# Editing a nanobody against a bacterial aldolase

The target is 2-dehydro-3-deoxy-6-phosphogalactonate aldolase from Bacillota.

Target sequence: MKDFSKVTVILRGYNYDETRTVMEALVQSNIRAVEITLNTEGALEIIEKISKEYGDRVSVGAGTVKNLDDAKKAIKAGATFILTPIVVEKEVIDECKKNNVVSVVGAMSPTEVWWCYENGADIVKVFPAKSCGTSYIKDIKAPLGNIPIMAVGGVSKDNAKEFIKNGADYLGIGSSLFNKEDIVNKDIESLVKTLKELEKEIE

Starting nanobody, numbered sequentially rather than by an antibody scheme: QVQLVESGGGLVQPGRSLRLSCAASGYISGILSWAWYRQAPGKQRELVASINVLRRTNYADSVKGRFTISRDNGKNTVYLQMNSLKPEDTAVYYCNVNGRGYWGQGTQVTVSS

Co-folded model of the target and the binder:
């Protein structure tokens, strides 16, 4: 059994065909987590289809989960992890536990990070990470200890290694990682090359 | 496809122990959590214990302190150590992953004098 994927690819505004194209590249890589944002048109239907087709090979999660209703809908659709952009109510974390769903709960300040960890979040999402700076996570961990942290927001190929060096356990990286034309043209080989270059960068 | 095989059930006296195993095969790299469920005759299937990729565990109140779930990544295996067994623990025990419809055949645990 493997640990949670080091990188989660975040897809916002992608339709089913585009999402499926990305999934075909992910299954050829060591990057095995995708987040479909709930503000994507048809997001719940896409999550359902993609989870059925790929869920044993790639972890399929939901993003932009802001409250309990969002979490319940995403879980019902087949999401096995969720990302929140904010510190959500404890009942969202509890709903994830009840359903064996990994919670990646958004926070920024040390108090918010500690609250999420103490209340059972599996991973604390530090967001927006670039705005806080690449050393911010190291600074948080110094007094708070080794809390599992995902850096999200402005994370790219160019700064990914520095975030990891400074204590990020996981990264959330948006679709700007890819050349959009490679997705549109279903150029799986180019998408796989992009993923492998990222893997080498963060080794 | 994920395939799950449960083993380790049997007939035991109250107060004894059993260890259940669930071996997973096929593609499991997308699976983030594993669970043991049980179903007694005439009752609904209930969650007994779960463990996720971050090793966080959850237990039904009725088994807390007596049962321990664990995993061995090298063997793709999840275990349920069941101590201080009671007649109420009699059930078919099933391994499941993330509620994806992948179930094994189950393994019978019977606790009786």
């Amino acid at each position: 059994m493997k640990d949670f994927s080091k990188v989660t690819v975040i897809l916002r505004g992608y339709n089913y065909d585009e999402t499926r194209t990305v999934m075909e590249a992910l299954v050829q890589s060591n990057i095995r987590a995708v987040e479909i944002t709930l503000n994507t048109e048809g997001a719940l239907e896409i999550i359902e289809k993609i989870s059925k087709e790929y869920g044993d090979r790639v972890s399929v999660g939901a993003g932009t989960v802001k409250n309990l209703d969002d979490a319940k809908k995403a879980i019902k659709a087949g999401a096995t992890f969720i990302l929140t952009p904010i510190v959500v109510e404890k009942e969202v974390i509890d709903e994830c536990k009840k359903n064996n769903v990994v919670s990646v709960v958004g926070a920024m300040s040390p108090t918010e990070v500690w609250w999420c960890y103490e209340n059972g979040a599996d991973i604390v999402k530090v967001f927006p990470a670039k705005s806080c700076g690449t050393s911010y996570i190291k600074d948080i961990k110094a007094p708070l200890g080794n809390i599992p942290i995902m850096a999200v927001g402005g994370v790219s190929k160019d700064n990914a290694k520095e975030f990891i060096k400074n204590g990020a356990d996981y990264l959330g990286i948006g679709s700007s990682l890819f050349n959009k034309e490679d997705i549109v043209n279903k150029d799986i080989e180019s998408l796989v090359k992009t993923l492998k270059e990222l893997e080498k960068e963060i080794e | 496809q994920v395939q799950l095989v449960e083993s380790g059930g049997g007939l035991v006296q109250p107060g004894r122990s059993l260890r259940l195993s669930c071996a997973a095969s096929g593609y499991i790299s997308g699976i983030l959590s594993w669970a043991w469920y049980r179903q007694a005759p005439g009752k609904q299937r209930e969650l007994v214990a779960s463990i996720n990729v971050l090793r966080r565990t959850n237990y039904a109140d009725s088994v807390k302190g007596r049962f321990t779930i664990s995993r061995d990544n090298g063997k793709n295996t999840v275990y349920l150590q069941m101590n201080s067994l009671k007649p109420e623990d009699t059930a078919v025990y099933y391994c499941n992953v993330n509620g994806r419809g992948y179930w094994g055949q189950g393994t019978q645990v019977t606790v009786s004098s």

Nothing here is measured in a lab: the structures are computed, and each effect is judged from the predicted interface.

Variant 1. Ser29→Asn/Gly30→Ile changes the binder's CDR1. Ser29 hydrogen bonds to target Arg32 and the backbones of Asp56 and Arg57, while the Gly30 backbone bonds to target Asp56 and Ser59. The modelled interface improves, and this variant becomes the current lead. Asn29 keeps the Asp56 bond, lies against Arg32 and Arg57, and bonds to Ser59 and the Arg32 backbone. Ile30 rests on target Lys2 and Asp3, while binder Trp34 leaves target Met1. Asparagine may take over glycine's polar role as isoleucine adds surface, but neither edit can be credited alone.

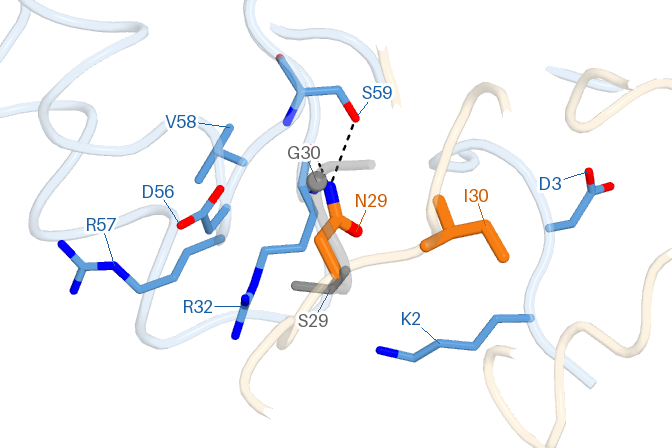
Ser29→Asn/Gly30→Ile, with old side chains in gray, new ones in orange, and target residues including Lys2, Asp3, Arg32, Asp56 and Ser59 in blue. In every panel, a dashed line is a polar contact in that particular model; a bond that most other predictions lack is treated as absent in the text.

Variant 2. Ser50→Ala/Leu54→Ala trims two CDR2 side chains. Ser50 grazes target Asn100, and Leu54 sits against target Asp122, Ile123 and Pro148. Predicted affinity decreases sharply, so the current lead stays. Ala50 still grazes Asn100, Ala54 reaches only Pro148, and binder Ser33 loses its hold on Asn100, though some contacts form elsewhere. Losing leucine's nonpolar bulk is a plausible cause, but the edits are not tested separately.

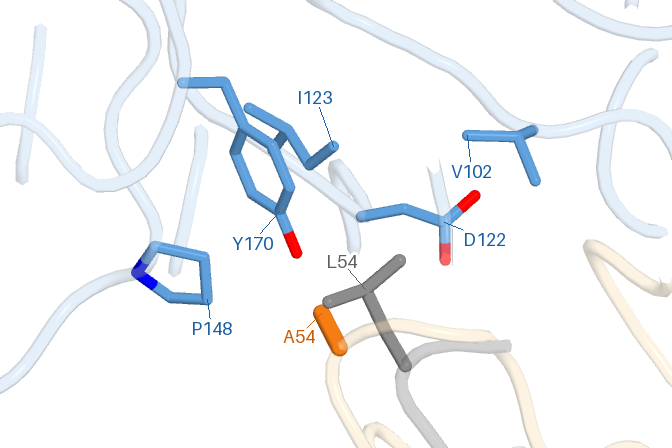
Leu54→Ala beside target Asp122, Ile123, Pro148 and Tyr170.

Variant 3. Arg56→Asp reverses a charge in CDR2. The binder's arginine forms a salt bridge with target Asp122, bonds to the Ala121 backbone and touches Gly120. The modelled interface deteriorates greatly, and the edit is dropped. The binder can no longer be placed reliably, so its new contacts are unknown. Aspartate cannot donate arginine's hydrogen bonds and would probably repel Asp122.

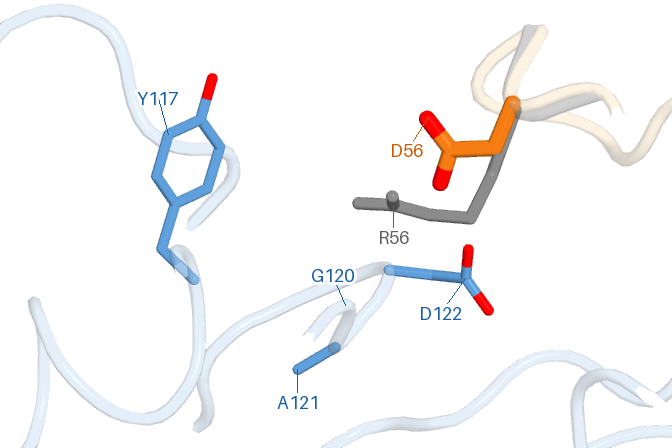
Arg56→Asp laid onto the earlier design's pose, near target Gly120, Ala121 and Asp122.

Variant 4. Tyr102→Gln replaces a CDR3 ring that only brushes target Asp56. Predicted affinity decreases, and tyrosine is kept. Gln102 makes no lasting target contact; elsewhere, binder Ser33 parts from target Asn100 and binder Ile30 meets target Arg32. The ring may help position the binding loops, since its own faint contact explains little.

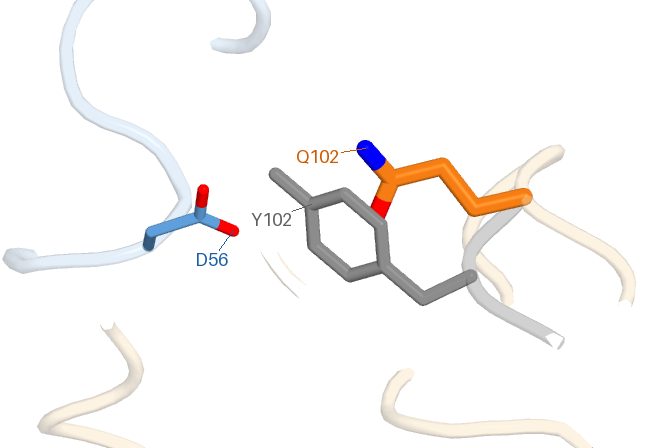
Tyr102→Gln beside target Asp56.

Variant 5. Leu32→Phe enlarges a CDR1 residue nestled among target Phe4, Ser59, Thr80, Phe81 and Val102. The result is a large decrease in predicted affinity, and leucine stays. No dependable binding pose emerges. Both side chains are hydrophobic, so the likely problem is shape: this mostly nonpolar patch accommodates a branched leucine but may lack room for a rigid ring.

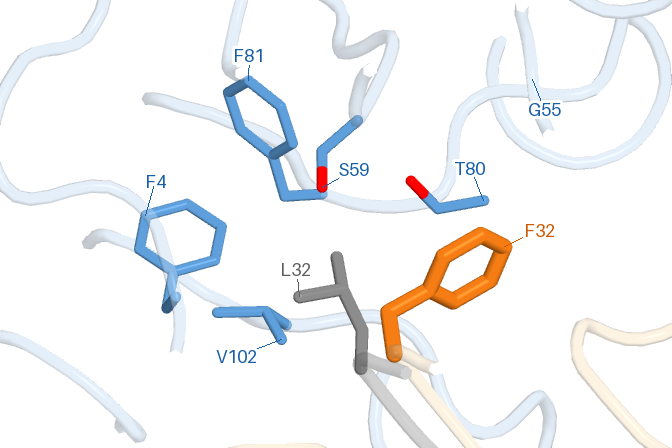
Leu32→Phe among target Phe4, Ser59, Thr80, Phe81 and Val102.

Variant 6. Gly101→Tyr adds a side chain at a CDR3 position with no consistent target contact. Predicted affinity increases, and the edit joins Asn29 and Ile30 in the current lead. Tyr101 lies against target Ser51 and Gly78. Binder Gln1 gains a hydrogen bond to target Asp56, and binder Tyr37 gains one to the backbone of target Asn100 as Ser33 loses its own. The ring probably helps by covering surface that glycine leaves unused.

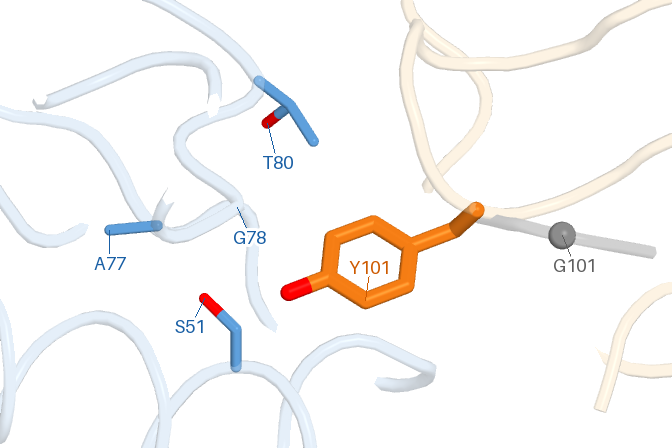
Gly101→Tyr with target Ser51, Ala77, Gly78 and Thr80.

Variant 7. Asn52→Leu swaps a CDR2 amide, hydrogen bonded to target Asp122, for a nonpolar group of similar size. The modelled interface deteriorates severely, leaving the current lead in place. The variant's pose is too uncertain to read. Leucine cannot supply the bond and would likely leave the carboxylate partly buried against hydrocarbon.

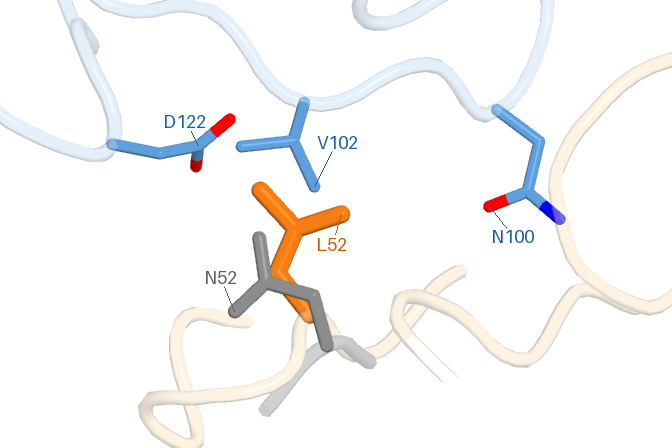
Asn52→Leu laid onto the earlier design's pose, near target Asn100, Val102 and Asp122.

Variant 8. Tyr102→Asp puts an acid where the binder's ring lightly touches target Gly55 and Asp56. Predicted affinity decreases steeply, and the edit is discarded. Asp102 finds no stable partner, and binder Gln1, Tyr27 and Ile30 all lose contacts with Asp56. As glutamine also fares poorly here, the ring itself seems to matter, and repulsion from Asp56 may add to the cost.

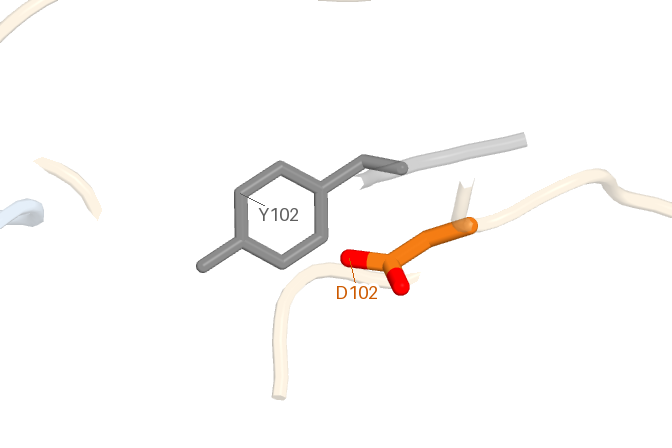
Tyr102→Asp, with the old binder laid onto the new pose and no target residue close enough to draw.

Variant 9. Ala35→Lys lengthens a small CDR1 residue that rests against target Asn100. A large deterioration of the modelled interface follows, so alanine remains. The prediction settles on no trustworthy pose. If a methyl group already reaches the target, a long, charged side chain probably has nowhere to go.

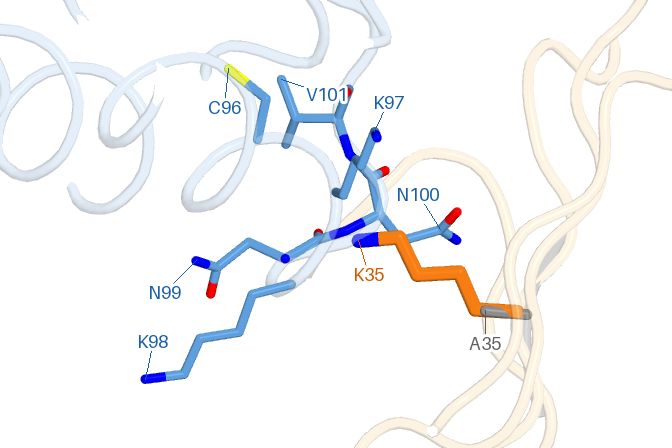
Ala35→Lys laid onto the earlier design's pose, beside target Cys96 through Val101.

Variant 10. Ile30→Lys/Asn98→Leu alters CDR1 and CDR3 together. In the current lead, Ile30 lies along target Asp56, Arg57 and Val58, and Asn98 touches target Thr80. Predicted affinity decreases greatly, and neither edit is kept. With no reliable pose, the cause remains open. Lysine could be repelled by Arg57, or leucine could disturb CDR3 by removing a polar group.

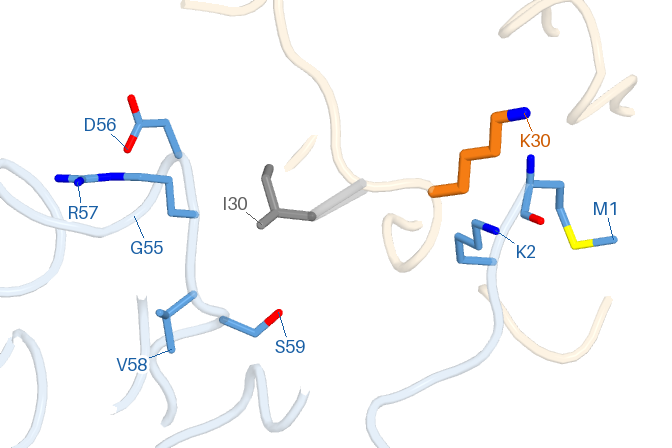
Ile30→Lys laid onto the earlier design's pose, near target Lys2, Asp56, Arg57 and Val58.

Variant 11. Tyr27→Val/Ser33→Phe removes one CDR1 ring and adds another. Tyr27 leans on target Asp56 and Arg57, while Ser33 hydrogen bonds to target Asn100. The modelled interface deteriorates markedly, and the current lead stands. Val27 has no steady partner, and Phe33 touches Asn100 without bonding to it. The binder also shifts, drawing its Leu32 off target Phe81 and Val102. Either edit could be responsible, through lost packing at position 27 or crowding and lost bonds at 33.

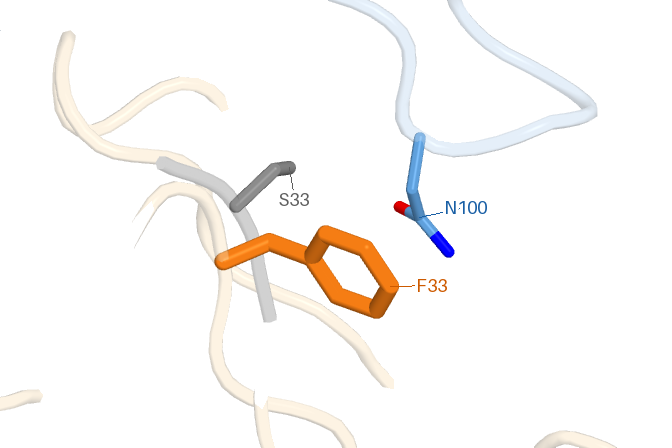
Ser33→Phe beside target Asn100.

Variant 12. Ala35→Arg again replaces the binder methyl group that meets target Asn100. Predicted affinity decreases by a wide margin, and the edit is set aside. The binder's placement becomes uncertain, as it does with lysine. Both residues are long and positive, so crowding, repulsion from nearby target Lys97 and Lys98, or both could explain the results.

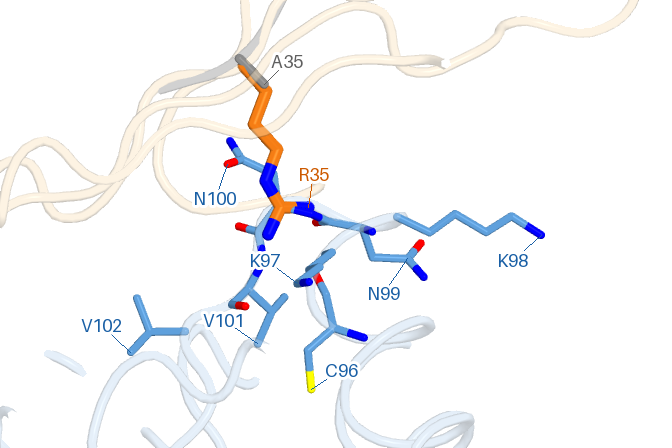
Ala35→Arg laid onto the earlier design's pose, beside target Cys96 through Val102.

Variant 13. Leu54→Phe/Gly99→Ala adds bulk to CDR2 and CDR3. Leu54 contacts target Asp122, Ile123, Pro148 and Tyr170, and Gly99 shares a backbone hydrogen bond with target Asn100. The modelled interface deteriorates sharply, so both edits are dropped. Phe54 trades Pro148 for target Phe4 and Val102, while binder Leu32 loses target Phe81. Ala99 merely skims target Asn99 and Asn100, without the backbone bond. The ring may displace its neighbours, and alanine may distort a turn suited to glycine; this variant cannot separate the two.

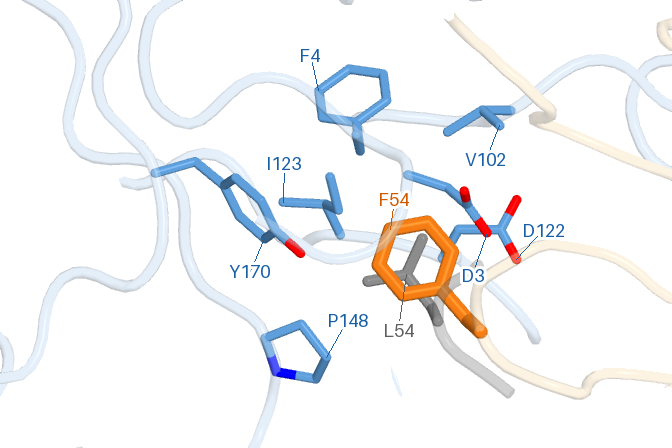
Leu54→Phe among target Phe4, Val102, Asp122, Ile123, Pro148 and Tyr170.

Variant 14. Asn58→Val changes a CDR2 residue that lies against target Lys97. Predicted affinity is essentially unchanged, and the current lead keeps asparagine. Val58 touches the same lysine, which suggests that this contact does not depend on the amide.

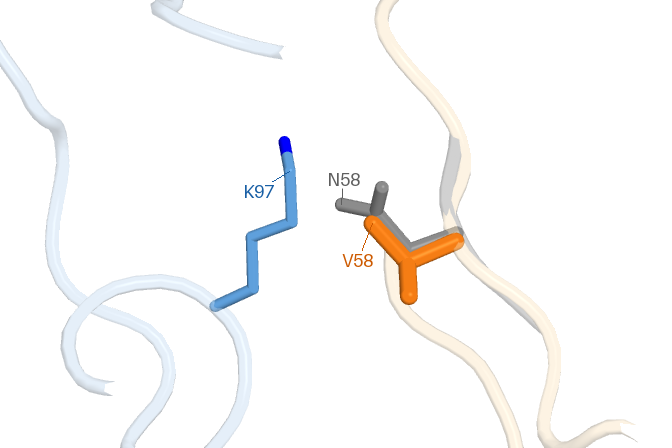
Asn58→Val beside target Lys97.

Variant 15. Leu54→Phe now comes alone, replacing the leucine that meets target Asp122, Ile123, Pro148 and Tyr170. There is a large decrease in predicted affinity, and leucine is retained. Phe54 again reaches target Phe4 and Val102, but binder Val53 loses target Asp3 and Phe4, and binder Gln1 loses its bond to target Asp56. The ring is therefore costly even without Gly99→Ala, probably because it makes its new contacts at its neighbours' expense.

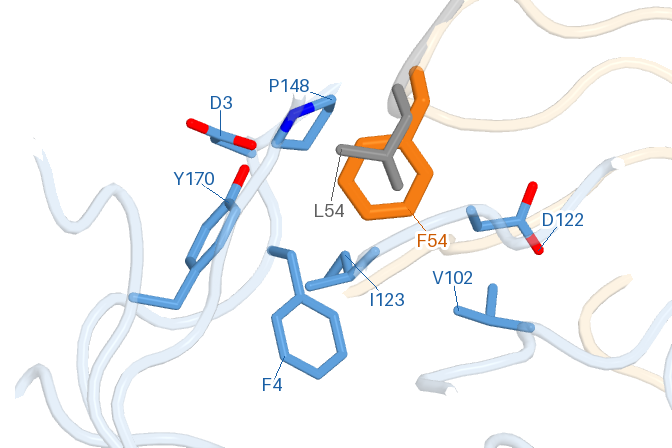
Leu54→Phe with target Asp3, Phe4, Val102, Asp122, Ile123 and Tyr170.

Variant 16. Ile28→Val shortens a CDR1 residue that has no persistent target contact. The modelled interface improves, and the edit enters the current lead. Val28 touches target Arg57 and forms a backbone hydrogen bond with target Asp56. Binder Tyr27 and Asn29 gain bonds to the backbones of target Gly55 and Arg32, respectively. Binder Val2 meets Asp56 as Gln1 and Ile30 leave it. Since the new bonds involve backbone atoms, the smaller side chain probably acts by letting the loop settle differently.

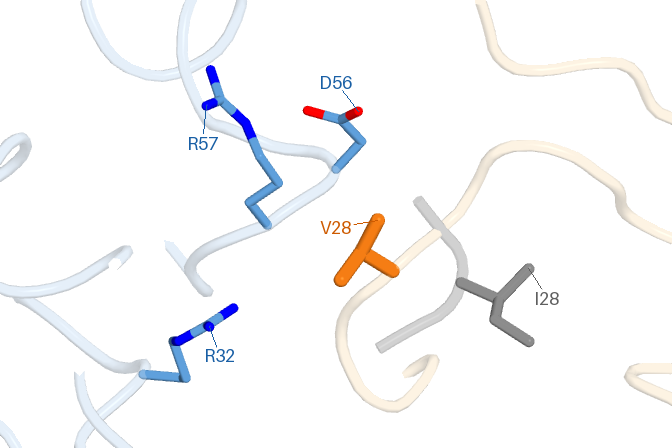
Ile28→Val, with the old binder laid onto the new pose, near target Arg32, Asp56 and Arg57.

The best design overall carries Ile28→Val/Ser29→Asn/Gly30→Ile/Gly101→Tyr. Its predicted affinity is far higher than that of the starting nanobody, and its interface is modelled with confidence.

Final sequence: QVQLVESGGGLVQPGRSLRLSCAASGYVNIILSWAWYRQAPGKQRELVASINVLRRTNYADSVKGRFTISRDNGKNTVYLQMNSLKPEDTAVYYCNVNGRYYWGQGTQVTVSS

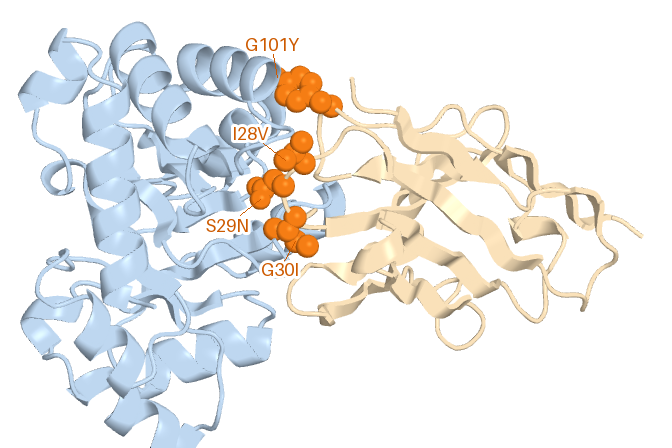
The whole final complex, with the target in pale blue, the binder in pale orange and the side chains that differ from the start as orange spheres.

Against this target, the predictions favor a CDR1 that follows target Gly55 through Ser59 with backbone hydrogen bonds. Valine suits binder position 28, and the pair Asn29 and Ile30 supplies an amide for target Ser59 and nonpolar bulk for the target's N-terminus. Leucine is favored at binder position 32, against target Phe4 and Phe81, and at 54, against target Ile123 and Tyr170.

Around target Asp122, the predictions favor a hydrogen-bonding Asn52 and a positive Arg56 on the binder. Target Asn100 is best surrounded by the binder's small Ser33, Ala35 and Gly99, with hydrogen bonds from Tyr37 and Asn96. In CDR3, tyrosine is preferred at 101, where it covers target Ser51 and Gly78, and at 102, beside target Asp56.

The predictions argue against phenylalanine at binder positions 32 and 54, long positive side chains at 35, a nonpolar residue at 52, an acid at 56, and loss of the ring at 102. The unfavorable edits at 27, 30, 33, 50, 98 and 99 appear only in pairs, so their individual costs remain uncertain.